Client: What is the target, and where does the binder sit?

Consultant: It is a bacterial DUF1844 domain-containing protein, possibly just one domain of it. The site is mostly helical, running from Leu36, Ser39 and Met43 across to Met92, Leu96 and Glu99, with loops at its edges.

Client: The target sequence is: MDAKEEVLNREKESEENSKKRESENQIPPLKMSFSLFISSLGMQALMHLGEIVNPLTNKKEQDLKQAKQTIDILEILEQKTKGNLDKDEEQMLKNLLYEVMMKYVEKNK

The starting binder, a nanobody numbered sequentially along its chain, is: QVQLVESGGGLVQPGRSLRLSCAASGYYLGLYDVAWYRQAPGKQRELVASITYDGSTNYADSVKGRFTISRDNGKNTVYLQMNSLKPEDTAVYYCNVPKIDYWGQGTQVTVSS

A model of the two together, with the target as the first chain:
Amino acid sequence: MDAKEEVLNREKESEENSKKRESENQIPPLKMSFSLFISSLGMQALMHLGEIVNPLTNKKEQDLKQAKQTIDILEILEQKTKGNLDKDEEQMLKNLLYEVMMKYVEKNK
Amino acid sequence: QVQLVESGGGLVQPGRSLRLSCAASGYYLGLYDVAWYRQAPGKQRELVASITYDGSTNYADSVKGRFTISRDNGKNTVYLQMNSLKPEDTAVYYCNVPKIDYWGQGTQVTVSS
């Protein structure tokens, strides 16, 4: 039996059931990927734009200087990765940049 | 620290409503499609509803017209509004981000008189 294969779920909780689930119906470990990396930067940019609440405080805060810095990082990533992204990665980055740039312009008029 | 946390489950009488929440931390959920699954004891996990990153929705036949999936990107959260609940809706409900195959811990919904 392969421990990375499907894990059957019956009476399991997230952690207690994880013991049994790991051998038969396992959720794979979450690895950092390019899409997850830009998604985390996107969250930072949107939080600094005041578009996403801080999940610990449930308050929106705005810091346009830090928003711009994060957007600049995303733009650098777009240029340095050009021709080296798969279609999903490219589309995700394009969608994110469009959203954060539009919001930055709106907030910084 | 990437997390996906379901909440809002509970014990309710038939015909009542609940709203489930699926909140992400560490990454922007608005870039992803999100799905709700459920699993009743002794049964296989089944798709209940899904919502794409741009807002398109899909529902299992058993819940159409009663359940509504929605998203609020400002709260980094996806919701499942469950109306007209029936005993057959009793299950653990799971939130899932298919692109990264990430699952929450689940929230119990029990519909009983």

Consultant: Every structure and outcome here is a model's prediction, not a laboratory measurement. Each design is compared with the parent, the best design so far.

Client: In the binder's CDR1, Tyr27 packs against target Leu36 and Ser39, while Asp101 in CDR3 has no steady contact. Is Tyr27→Asn + Asp101→Gln predicted to bind more strongly?

Consultant: No, far more weakly, with no reliable pose. Losing the ring's packing surface may be responsible, but the replacements come together.

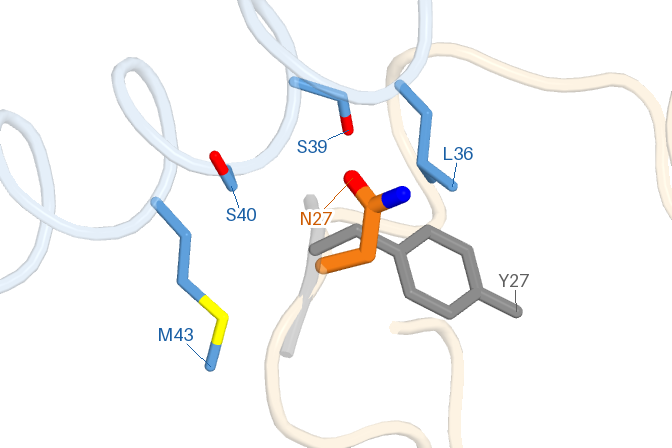
Tyr27→Asn is overlaid on the parent's pose near Leu36, Ser39, Ser40 and Met43, with the old side chain gray, the new orange and the target blue. Dashes in these pictures mark polar contacts in a single prediction; some don't hold up in repeat predictions, and the text doesn't count them.

Client: Binder Gly26 only grazes target Ser40 and Met43. What happens with Gly26→Ala + Tyr27→Asp?

Consultant: Predicted binding stays put, so the parent remains. Ala26 still only grazes the target. In a shifted pose, Asp27 gives up target Leu36 but hydrogen-bonds to Ser39 and the Ser40 backbone, which may offset the lost ring.

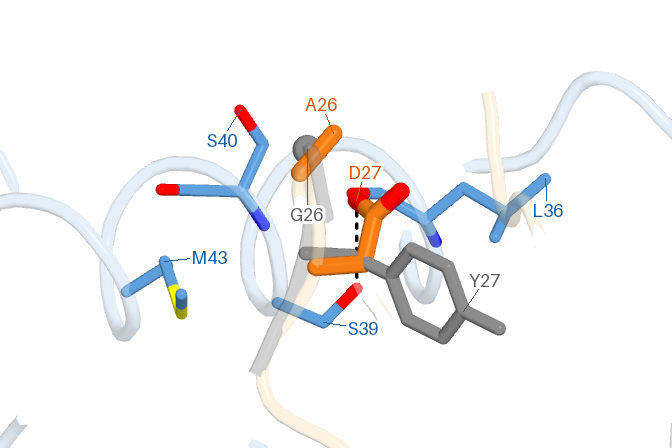
Gly26→Ala + Tyr27→Asp is shown with target Leu36, Ser39, Ser40 and Met43.

Client: Binder Leu31, in CDR1, rests on target Ser39, Met92 and Leu96. Does Leu31→Phe make a weaker or stronger partner?

Consultant: Much weaker, the model suggests. Phe31 touches the same residues, but the pose shifts and binder Tyr28 stops packing against target Glu99. The ring probably crowds this spot.

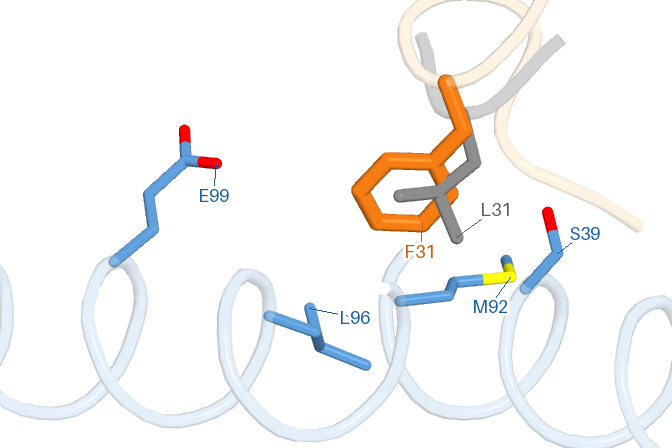
Leu31→Phe is shown with target Ser39, Met92, Leu96 and Glu99.

Client: Would Tyr27→Leu, replacing the ring on target Leu36 and Ser39, hold on more firmly?

Consultant: No, less firmly, by prediction. Leu27 hardly reaches them, the pose moves, and binder Tyr28 loses its backbone-to-backbone hydrogen bond with Ser39. Hydrophobicity alone seems insufficient.

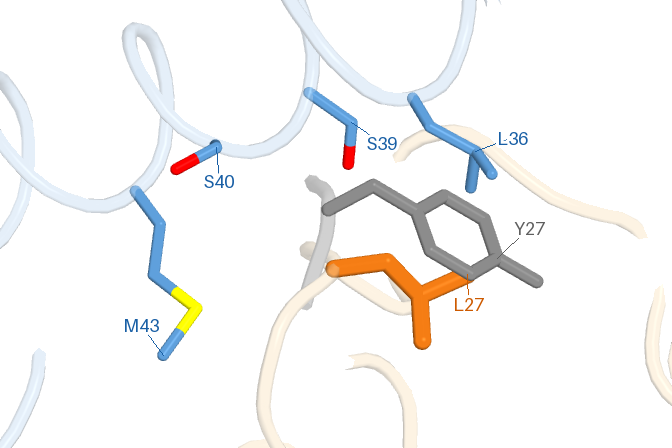
Tyr27→Leu is shown with target Leu36, Ser39, Ser40 and Met43.

Client: Leu31 has its three contacts, and binder Tyr53 in CDR2 brushes target Asn95. Does Leu31→Ala + Tyr53→Val raise, lower or preserve binding?

Consultant: It raises predicted binding and becomes the parent. Ala31 touches only target Met92, and Val53 has no steady contact. Binder Tyr28 loses one hydrogen bond to Ser39 but now packs on it and Leu96, while binder Tyr32 hydrogen-bonds to Ser39. The smaller alanine may let both tyrosines settle, though neither replacement is tested alone.

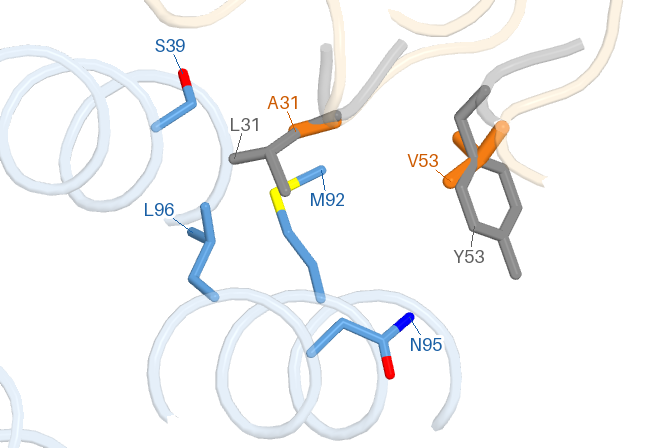
Leu31→Ala + Tyr53→Val is shown with target Ser39, Met92, Asn95 and Leu96.

Client: Binder Tyr28 lies against target Ser39, Met43, Leu46, Ile52 and Leu96, and hydrogen-bonds to Glu99. Is Tyr28→Phe a stronger binder?

Consultant: No, it is predicted to be weaker. The ring keeps its hydrophobic contacts, but Glu99 is lost, as is binder Tyr32's hydrogen bond to Ser39. The hydroxyl likely anchors the ring to that carboxylate.

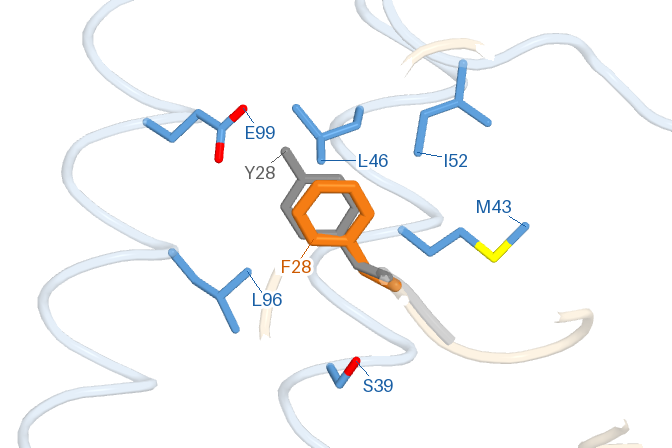
Tyr28→Phe is shown with target Ser39, Met43, Leu46, Ile52, Leu96 and Glu99.

Client: What happens with Tyr28→Phe + Ala31→Thr, which also changes the binder's small contact with target Met92?

Consultant: Predicted binding goes down. Thr31 hydrogen-bonds to target Ser39 and packs on Met92 and Leu96, but Phe28 misses Leu96 and Glu99, and binder Tyr32 again loses its Ser39 bond. Threonine apparently cannot make up for the missing hydroxyl.

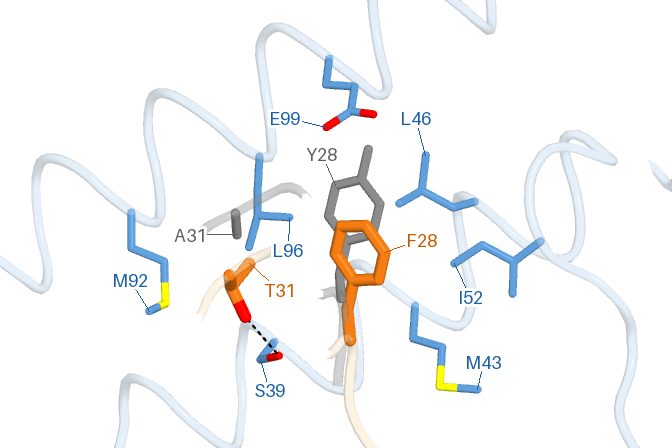
Tyr28→Phe + Ala31→Thr is shown with target Ser39, Met43, Met92, Leu96 and Glu99.

Client: Binder Tyr102, in CDR3, packs against the target's loop residue Leu30. Is Tyr102→Asp a weaker or stronger partner?

Consultant: Stronger in the model, and it becomes the parent. Asp102 still touches Leu30. The pose shifts, binder Asp101 gains a hydrogen bond to target Ser14, and binder Tyr28 stops packing on Ser39. Removing the ring may let CDR3 sit more comfortably.

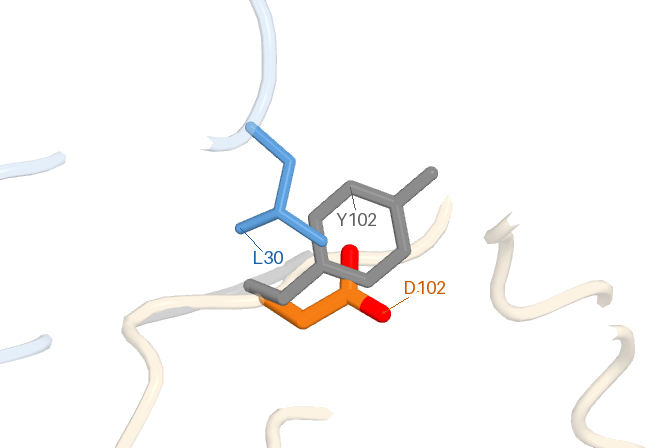
Tyr102→Asp is shown beside target Leu30, with the old binder overlaid on the new pose.

Client: Would Tyr27→Glu + Tyr28→Val grip more firmly? It replaces the rings on target Leu36 and in the Met43 patch.

Consultant: No, far less firmly by prediction, and no dependable pose emerges. Probably too much packing is removed, along with the hydroxyl that reaches target Glu99.

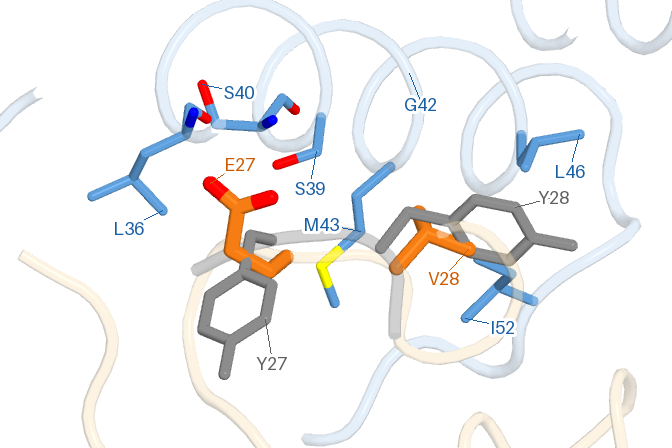
Tyr27→Glu + Tyr28→Val is overlaid on the parent's pose near target Leu36, Ser39, Met43, Leu46 and Ile52.

Client: Binder Ala35 has no steady contact, unlike Tyr27 on target Leu36 and Ser39. Does Tyr27→Asn + Ala35→Gly raise, lower or preserve binding?

Consultant: It sharply lowers predicted binding. Asn27 hydrogen-bonds to the Leu36 backbone, while Gly35 stays out of contact. The pose shifts, and binder Tyr32 and Asp101 lose hydrogen bonds to the target. The new bond seems a poor trade, though glycine could also loosen the fold.

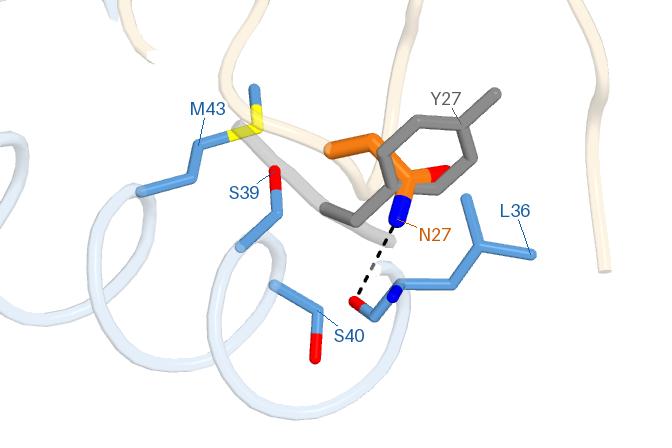
Tyr27→Asn is shown with target Leu36, Ser39, Ser40 and Met43.

Client: Binder Ile100, in CDR3, now packs on target Leu36, and Gly26 skims Ser40 and Met43. Is Gly26→Ala + Ile100→Ala a stronger binder?

Consultant: No, it is expected to bind about as well, and the parent stays. Both alanines keep those contacts, although binder Val2 leaves target Leu30. Isoleucine's bulk seems dispensable in this pairing.

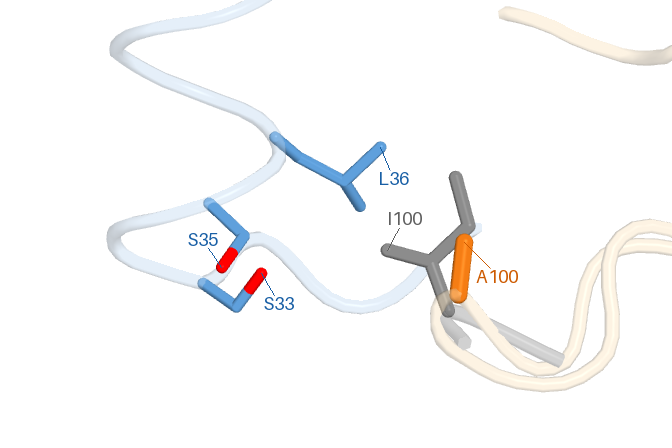
Ile100→Ala is shown with target Ser33, Ser35 and Leu36.

Client: What happens with Gly26→Leu + Tyr27→Trp, enlarging both residues along the target's Leu36-to-Met43 stretch?

Consultant: Predicted binding drops steeply. Leu26 scarcely touches, while Trp27 adds target Ser40. The pose shifts and makes new contacts, but binder Tyr28 loses its packing on Glu99, and binder Asp101 its bond to Ser14. The combined bulk may displace the loop.

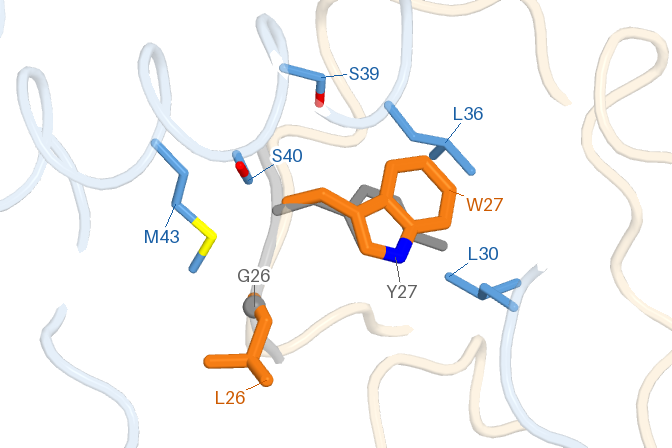
Gly26→Leu + Tyr27→Trp is shown with target Leu30, Leu36, Ser39, Ser40 and Met43.

Client: Take the tyrosines on target Leu36 and the Met43 patch again. Is Tyr27→Phe + Tyr28→Asp a weaker or stronger partner?

Consultant: Far weaker in the prediction, with no trustworthy pose. Asp28 would put a negative charge among hydrophobic residues and near target Glu99, a plausible cause. Phe27 cannot be judged separately.

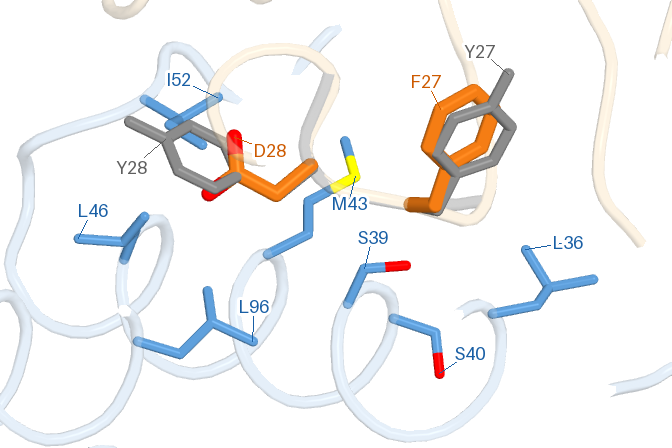
Tyr27→Phe + Tyr28→Asp is overlaid on the parent's pose near target Leu36, Ser39, Met43, Leu46, Ile52 and Leu96.

Client: Would Ile100→Val, trimming the side chain on target Leu36, hold more firmly?

Consultant: No, less firmly, as modelled. Val100 still packs on Leu36, and binder Tyr28 and Tyr32 even gain contacts. The contacts don't explain the decline, especially as alanine is tolerated here alongside Gly26→Ala.

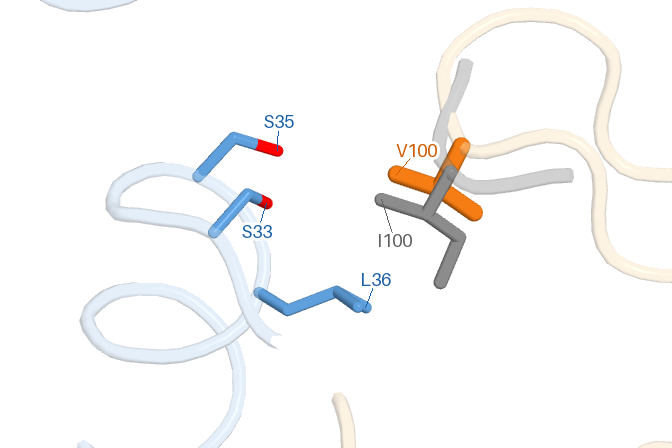
Ile100→Val is shown with target Ser33, Ser35 and Leu36.

Client: Does Tyr27→Arg, at the contact with target Leu36 and Ser39, raise, lower or preserve binding?

Consultant: It greatly lowers predicted binding, leaving the pose uncertain. A long, flexible cation probably fits poorly on this uncharged surface.

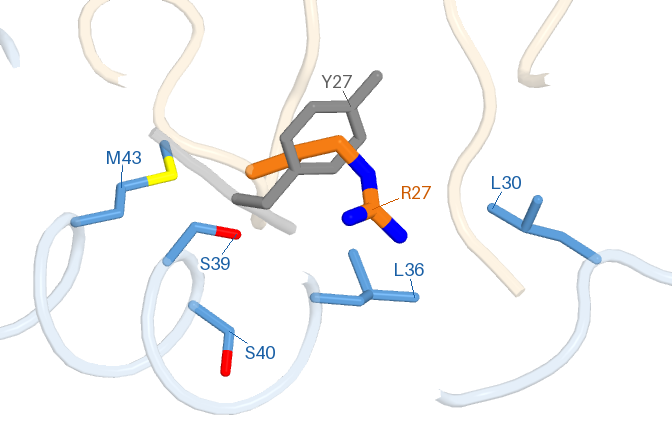
Tyr27→Arg is overlaid on the parent's pose near target Leu30, Leu36, Ser39, Ser40 and Met43.

Client: Is Tyr27→Asn alone, at that same contact, a stronger binder?

Consultant: No, it is computed to be far weaker, without a convincing pose. Asparagine thus suffices for a large loss, perhaps because it supplies neither the ring's packing nor the hydrogen bonds that aspartate makes.

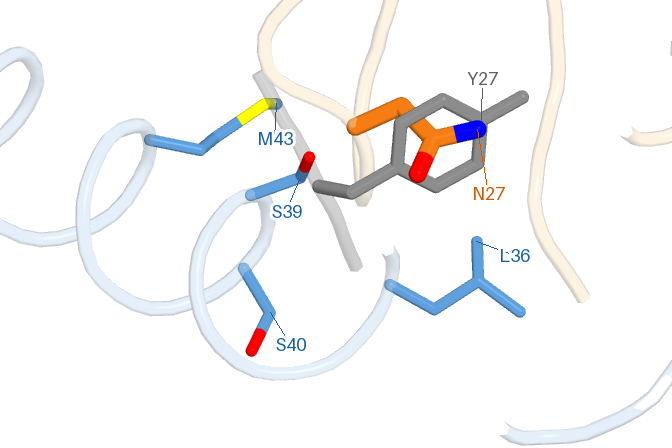
Tyr27→Asn is shown with target Leu36, Ser39, Ser40 and Met43.

Client: What happens when Tyr27→Val replaces the ring on target Leu36 and Ser39?

Consultant: Predicted binding falls a long way. Val27 keeps only Leu36, and the pose shifts. Binder Tyr28 and Tyr32 lose hydrogen bonds to Ser39, and Tyr28 stops packing on Glu99. Tyr27 seems to help position its neighbors.

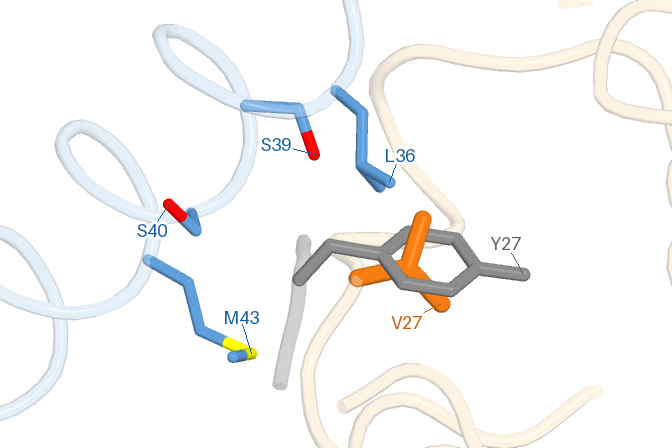
Tyr27→Val is shown with target Leu36, Ser39, Ser40 and Met43.

Client: Which design is best overall?

Consultant: The one carrying Leu31→Ala + Tyr53→Val + Tyr102→Asp. It is predicted to bind far better than the start, with a confidently modelled interface.

Its sequence is: QVQLVESGGGLVQPGRSLRLSCAASGYYLGAYDVAWYRQAPGKQRELVASITVDGSTNYADSVKGRFTISRDNGKNTVYLQMNSLKPEDTAVYYCNVPKIDDWGQGTQVTVSS

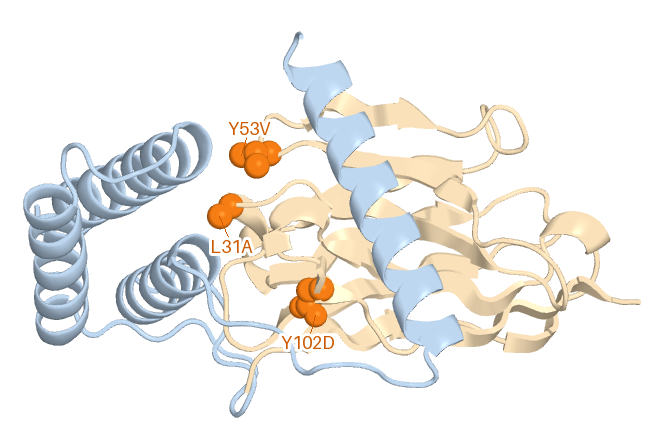
The final complex shows the target in pale blue, the binder in pale orange and the changed side chains as orange spheres.

Client: So what does this target want from a binder?

Consultant: The predictions favor three CDR1 tyrosines. Tyr27 covers target Leu36 and Ser39. Tyr28 fills the hydrophobic patch of Met43, Leu46, Ile52 and Leu96, with its hydroxyl on Glu99. Tyr32, never varied, hydrogen-bonds to Ser39 and packs on Met92.

Around them, the predictions favor a small residue at binder position 31, on evidence paired with Val53, and aspartate over tyrosine at 102. Supporting contacts include salt bridges from binder Lys99 to target Asp88 and binder Arg45 to target Glu22, plus hydrogen bonds from binder Asp101 and Trp103 to target Ser14.

They argue against phenylalanine at 31, valine at 100 and losing Tyr28's hydroxyl. Replacing Tyr27 is also risky: only aspartate, paired with Ala26, holds level.